# Designing a minibinder against a TIGR02391 family protein

The target is a TIGR02391 family protein.

Target sequence: MNWEELHPKVRQLAEERFNNNFYADAISMTLREVNSIVKAEILRLTGTEYDGINLMRQAFGFQYNNGNLERNARILFVPDLTTESRRNIQDGYRNIFVGAMSAIRNPKAHENMNPDESKTRHLLQLSSLLFIKLEEAGLQIPVE

Starting binder sequence: GESDEILLKALRAFLEFLREYDDEWTEEFEEILRRVSDDDDGEDVDEEEIQLDFEERRELEETIREMQEAIELFEALEREQ

Structure prediction before any mutation:
């Protein structure tokens, strides 16, 4: 595992677990931290606490109808939503965050998952990219 | 670019992980339904748990579909580069 190529938050949460073969736990801890960071920012912006899949739709979703942006995304991965390309990119990332949260929604299902080392490396790379995108969007990712 | 290729590899791995999870859940759910069907005195099946499992499965299948849409988007964007 090349921890230096991953976001340092992934290393903080996952390295010990990964080295002890607790692969599902390593993945879950990184995704739960993504959820926690987005939750805190949306609470700050809106005064409302959301969680999981709904949180990601509230954070990154927008409404664009008939040439009008009726609701802006609260956290943007692009400079604005004025072009179709930018709207598609924003929607793409929204779908990625929503999909990622589905993996941690059911603790029983998570406990029964047994990803091998190779799959775990790929899933931790995904977690790393999520943290990177959040930082690029202006969120703080504290690393101890 | 190169970061887009890394993103796509991670997304494909995650989609495959979700599909494997959905397949294992489906097998488990079908086993429950088979026990109910084969044994009418199988009242040990918790109907509330079956309803919750069905709702969780529906949500998982929706997120798998959304993940596939994201992959297709980023594949198209990579081709334009």
């Amino acid at each position: 595992m090349n921890w230096e190529e991953l976001h340092p938050k992934v290393r903080q949460l996952a390295e010990e677990r990964f080295n002890n073969n607790f692969y599902a736990d390593a993945i879950s801890m990184t995704l739960r931290e993504v959820n926690s960071i987005v939750k805190a920012e949306i609470l700050r912006l809106t005064g409302t606490e959301y969680d999981g899949i709904n949180l990601m739709r509230q954070a990154f979703g927008f409404q664009y109808n008939n040439g009008n942006l009726e609701r802006n995304a609260r956290i943007l991965f692009v400079p604005d939503l004025t072009t179709e390309s930018r709207r598609n990119i924003q929607d793409g990332y929204r779908n990625i965050f929503v999909g990622a949260m589905s993996a941690i929604r059911n603790p029983k299902a998570h406990e029964n998952m047994n990803p091998d080392e190779s799959k775990t490396r790929h899933l931790l790379q995904l977690s790393s990219l999520l943290f990177i995108k959040l930082e690029e969007a202006g969120l703080q990712i504290p690393v101890e | 670019g190169e970061s887009d290729e890394i993103l796509l590899k991670a997304l494909r791995a995650f989609l495959e992980f979700l599909r494997e999870y959905d397949d294992e859940w489906t097998e488990e759910f079908e086993e429950i339904l088979r026990r109910v069907s084969d044994d009418d005195d199988g009242e040990d099946v918790d109907e509330e748990e079956i309803q919750l499992d069905f709702e969780e499965r529906r949500e998982l299948e929706e997120t798998i579909r959304e993940m596939q849409e994201a992959i297709e988007l980023f594949e198209a964007l990579e081709r334009e580069q």

Every complex described here is a computed model, and every binding outcome is a prediction rather than a measurement.

## Positions along both binder helices

The first variant carries F17L, in helix 1 of the binder, and its computed binding is about the same as that of the starting design. Leucine keeps the position hydrophobic while giving up the aromatic ring. Neither version can be placed reliably on the target, so there are no trustworthy contacts to compare. The starting design remains the parent, the best design so far and the one on which the next replacement is made.

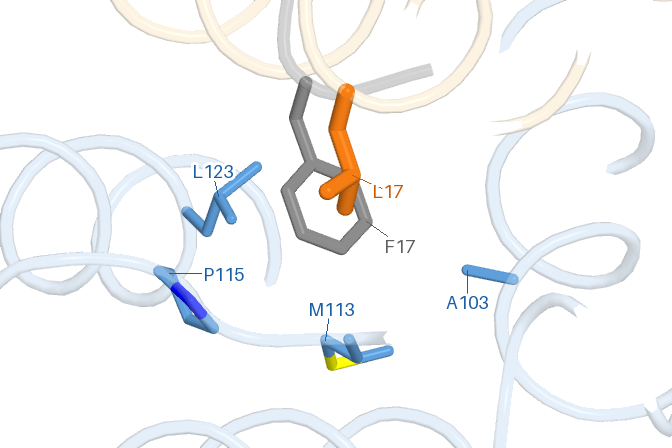
The binder's F17L replacement, with the old side chain in gray, the new one in orange, and target residues A103, M113, P115 and L123 in blue. Only one of the repeated predictions is pictured each time, with dashes for its possible hydrogen bonds; the description keeps to bonds found in a majority of the models.

L60R, in helix 2, is expected neither to help nor to hurt. A hydrophobic side chain gives way to a long, positively charged one that could form salt bridges or hydrogen bonds. In the model, however, R60 finds no consistent partner on the target, and the parent keeps its leucine.

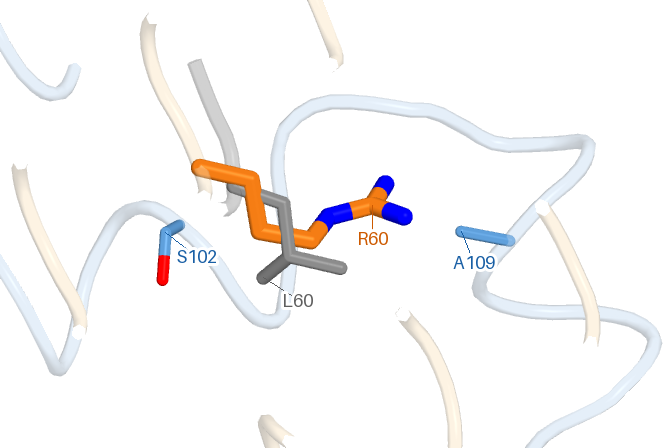
L60R on the binder, shown with target residues S102 and A109.

With E69D, also in helix 2, computed binding stays level. Aspartate holds the same negative charge as glutamate on a side chain one carbon shorter. That change in reach could matter in a well-defined salt bridge, but the binder's position is uncertain with either residue. E69 stays.

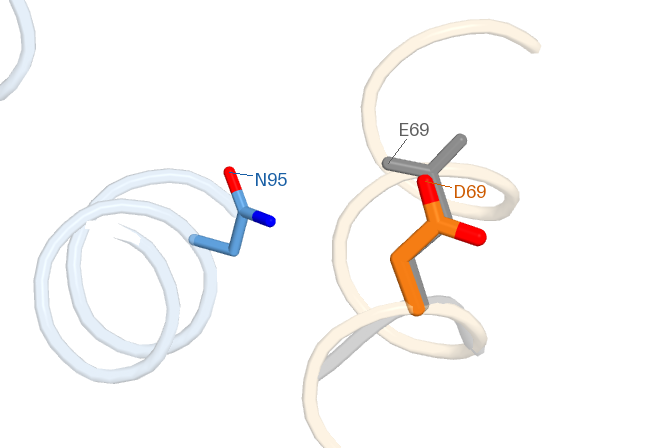
E69D on the binder, shown with target residue N95.

The T63V variant is predicted to bind about as well as the parent. Valine has nearly the shape of threonine, with a methyl group in place of the hydroxyl. Making this spot on helix 2 less polar does not settle the binder onto the target, and the replacement is dropped.

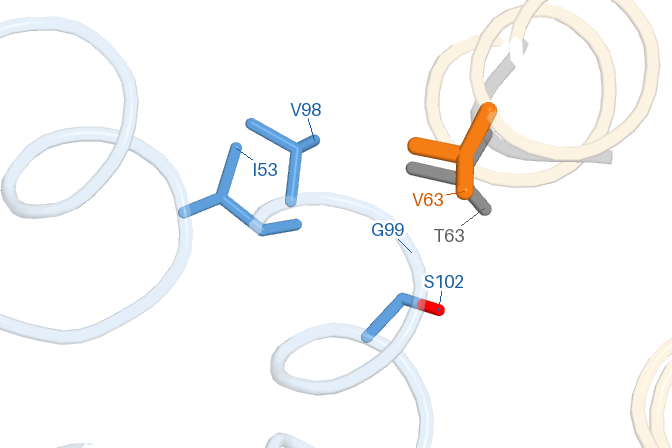
The binder's T63V replacement with I53, V98, G99 and S102 of the target.

Near the start of helix 1, I6L makes no appreciable difference to computed binding. Leucine branches farther from the backbone than isoleucine and generally suits a helix better. The docking remains unresolved with both isomers, and I6 is retained.

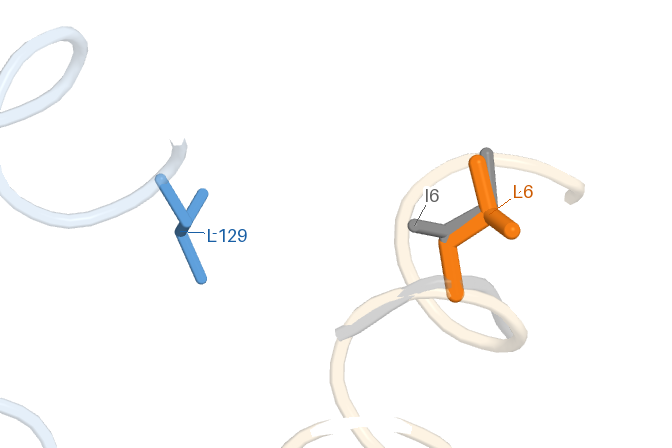
I6L on the binder, with target residue L129.

## The binder's A70 and A10

A70G, in helix 2, is expected to hurt. Glycine removes the side-chain methyl group and makes the backbone more flexible, which tends to destabilize a helix. Either effect could be responsible, though no dependable contacts are available to show which. The parent keeps A70.

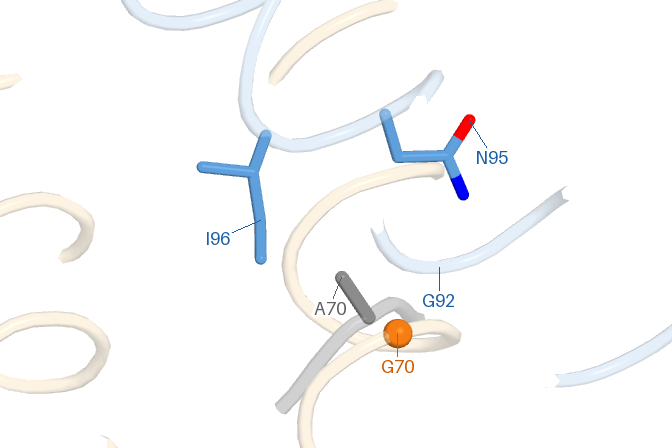
A70G on the binder, with target residues G92, N95 and I96.

In helix 1, A10V leaves computed binding essentially where it was. Valine adds two methyl groups, and the extra bulk brings no evident gain or penalty. Since neither complex is well defined, this says little about how much room the position has at an interface. The replacement is not kept.

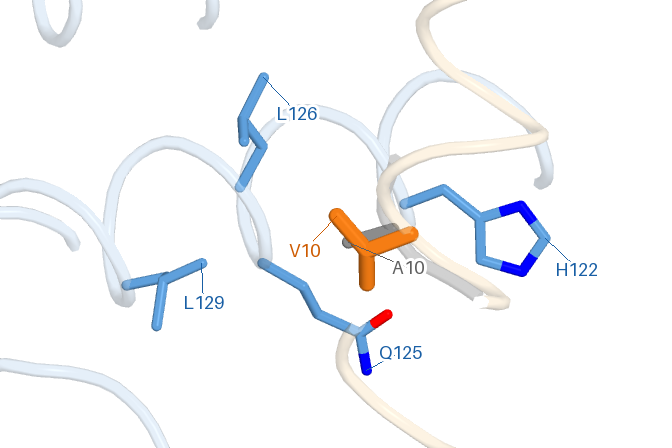
The binder's A10V replacement with H122, Q125, L126 and L129 of the target.

Back in helix 2, the A70Y variant is predicted to bind more weakly than the parent. Tyrosine puts a large ring and a hydroxyl where there was only a methyl group. Crowding is a plausible cause, but the model gives no firm arrangement in which to check it. The variant is set aside.

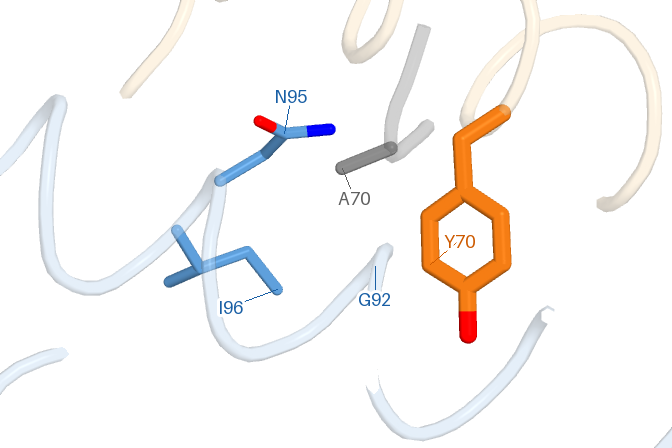
A70Y on the binder, with target residues G92, N95 and I96.

With A70M, computed binding goes down as well, and alanine stays. Methionine is flexible, hydrophobic and comfortable in a helix, so poor helix formation is unlikely to explain all the losses here. A smaller residue and two larger ones each fare worse than alanine, which suggests that the position suits a small side chain that also supports the helix. This inference rests on the pattern alone, because the binder's placement is still uncertain.

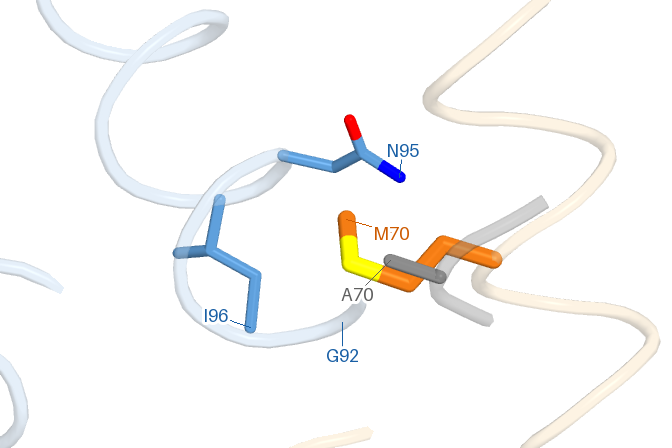
A70M on the binder, with target residues G92, N95 and I96.

## Early helix 1 and late helix 2

I6M is expected to have little effect on binding. It trades a branched side chain in helix 1 for a longer, more pliable one, and no clear binding mode emerges. Isoleucine, leucine and methionine thus perform alike in this parent, which keeps I6.

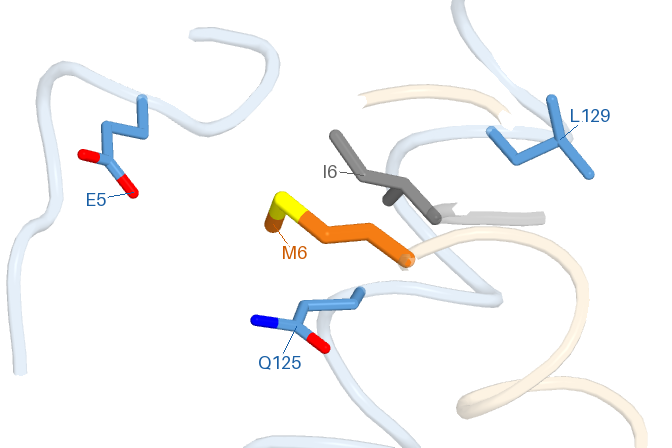
The binder's I6M replacement with E5, Q125 and L129 of the target.

Computed binding holds steady with L11A. Cutting leucine back to alanine removes a good deal of hydrophobic surface from helix 1, which would often be costly in a snug interface. A parent with no settled position on the target may simply have little packing to lose. L11 is retained.

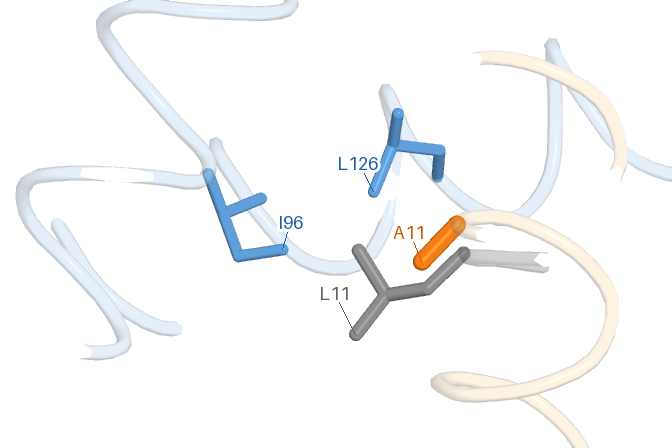
L11A on the binder, with target residues I96 and L126.

F74L, late in helix 2, is predicted to weaken binding. Leucine is still hydrophobic, but it lacks the volume and broad, flat face of phenylalanine. The ring may supply packing that leucine cannot, although neither model is definite enough to identify a lost contact. The parent keeps F74.

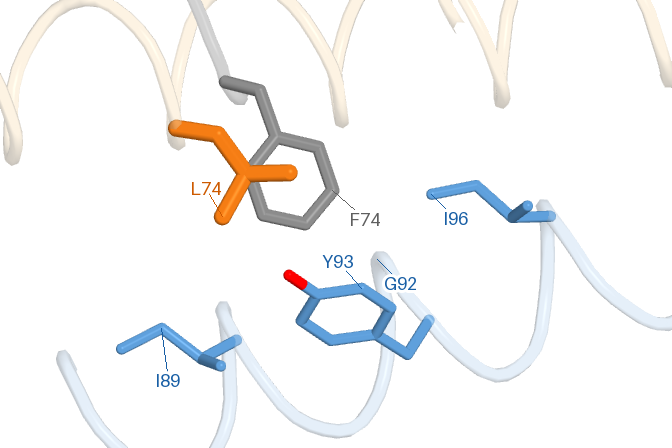
The binder's F74L replacement with I89, G92, Y93 and I96 of the target.

The E69Q variant is predicted to bind much as the parent does. Glutamine preserves the length of glutamate while removing its charge, and the docking stays ambiguous. Together with E69D, this suggests that neither reach nor charge at this helix 2 position is what limits the parent. The replacement is not carried forward.

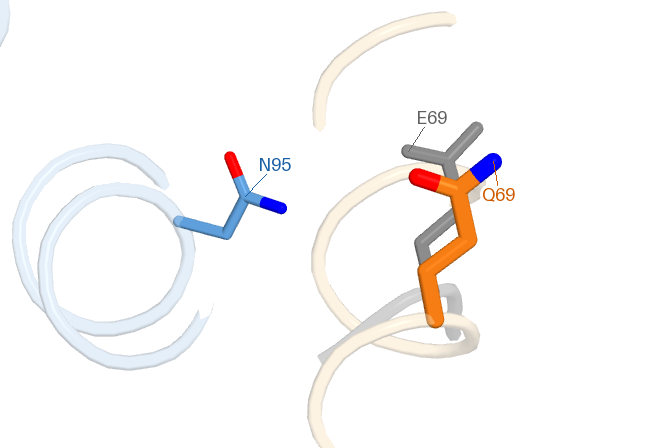
E69Q on the binder, with target residue N95.

With F14L, in helix 1, computed binding goes up sharply. The parent with F14 has no reliable placement, whereas the variant takes up a defined position in which L14 rests against the target's G99, A100 and L126. This variant becomes the new parent.

Glycine and alanine have minimal side chains, so target residues G99 and A100 offer a shallow patch where another helix can approach closely, with L126 providing a hydrophobic neighbor. A reasonable inference is that leucine fills this space, while the larger, rigid phenylalanine ring keeps the two surfaces from meeting. The same chemical swap is expected to hurt at binder position 74, so its value depends on the surroundings.

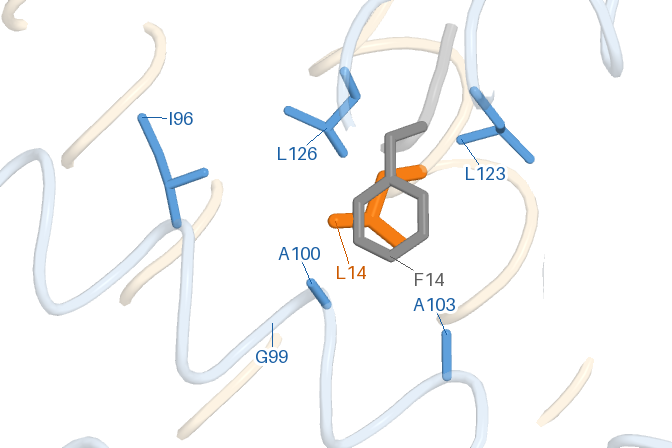
F14L on the binder, with target residues I96, G99, A100, A103, L123 and L126.

## Helix 1 beside target residues K108 to M113

E24F, made on the parent carrying F14L, is expected to help. The binder's E24 forms a hydrogen bond with target N112. F24 gives up that bond and instead lies against both N112 and K108 of the target.

A ring may seem an odd partner for polar residues, but lysine carries its charge at the end of a hydrocarbon chain, and asparagine has a flat amide group. Both offer surfaces for packing. Covering them may be worth more than the old hydrogen bond, for which water probably competes. F24 is carried forward, making F14L/E24F the parent.

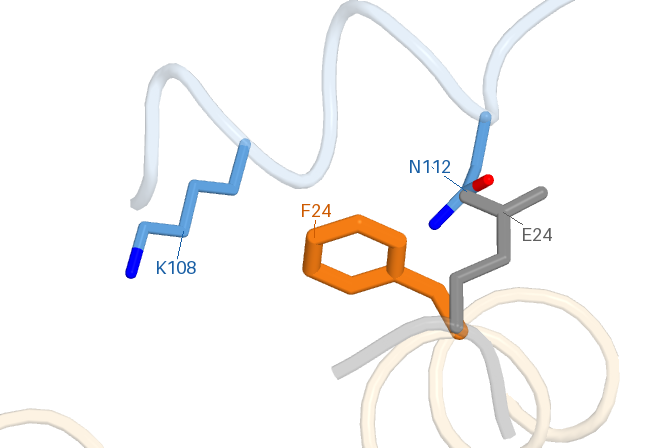
The binder's E24F replacement with K108 and N112 of the target.

F17L is now made on the F14L/E24F parent, and the variant is predicted to bind more tightly. The binder's F17 touches target A103 and M113, while the smaller L17 keeps only the contact with M113. Other contacts shift around it. The binder's Y21 now packs against target A103 and forms a hydrogen bond to its backbone, and binder E16 comes to lie against target K119. In helix 2, binder E56 loses its hydrogen bond to target N106.

Removing the ring probably lets helix 1 settle so that Y21 can reach the target's A103, with the gains outweighing the losses. The replacement is kept. It makes no predicted difference in the starting design, so its benefit appears to depend on F14L, E24F or both, and these variants do not distinguish among those possibilities.

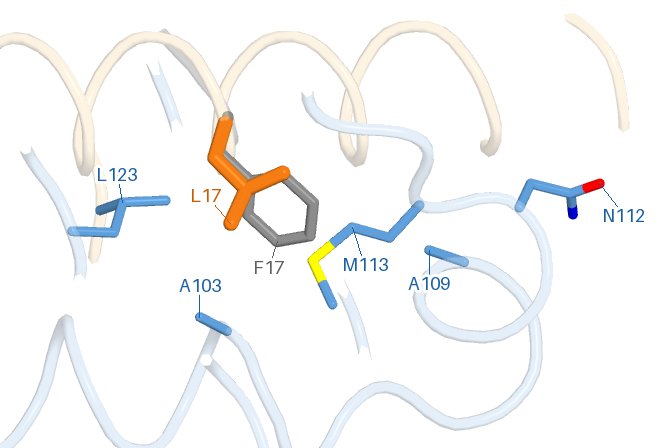
F17L in the F14L/E24F binder, with target residues A103, A109, N112, M113 and L123.

## The whole interface

The best design overall is F14L/F17L/E24F. It is predicted to bind far more tightly than the starting design, and its interface is modelled with confidence.

Final binder sequence: GESDEILLKALRALLELLREYDDFWTEEFEEILRRVSDDDDGEDVDEEEIQLDFEERRELEETIREMQEAIELFEALEREQ

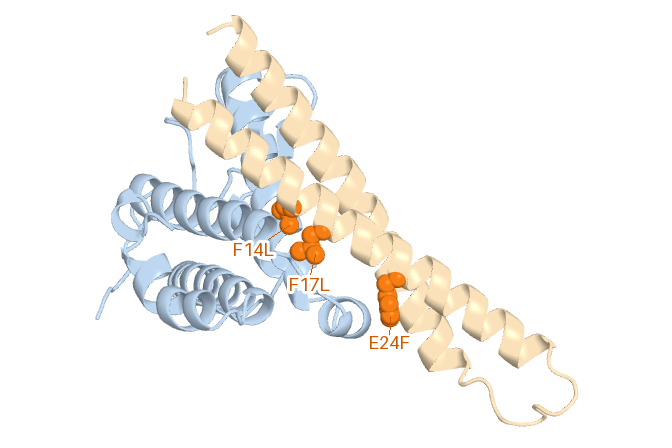
The final complex, with the target in pale blue, the binder in pale orange, and the side chains of F14L/F17L/E24F as orange spheres.

The predictions favor a binder that lays two helices across a mostly helical target surface, with closely fitted hydrophobic side chains in the middle. On helix 1, leucine is preferred to phenylalanine at position 14, against target G99, A100 and L126. In the improved binder the same holds at position 17, beside target M113, where leucine appears to leave room for binder Y21 to bond to the backbone of target A103. At position 24, an aromatic ring against target K108, A109 and N112 is favored over glutamate, and the neighboring binder residue W25 covers target N106 and K108.

On helix 2, the predictions favor alanine at position 70 and phenylalanine at position 74. In the final model, A70 sits against target G92, consistent with a close approach that leaves little room, while F74 spans target G92, Y93 and I96. Glycine, tyrosine or methionine at 70 and leucine at 74 are the replacements to avoid, since each lowers the computed binding of the starting design.

Around this core, acidic binder residues meet basic target residues in modelled salt bridges: E16 and E20 with K119, E49 and D53 with K108, and E66 with R57. No variant tests these pairs. Binder positions 6, 10, 11 and 63 also touch the target in the final model, but their neutral replacements come from a parent with no defined placement and may not carry over. What the predictions favor most clearly is side-chain size matched to each site: leucine at 14 and 17, alanine at 70, and phenylalanine at 24 and 74.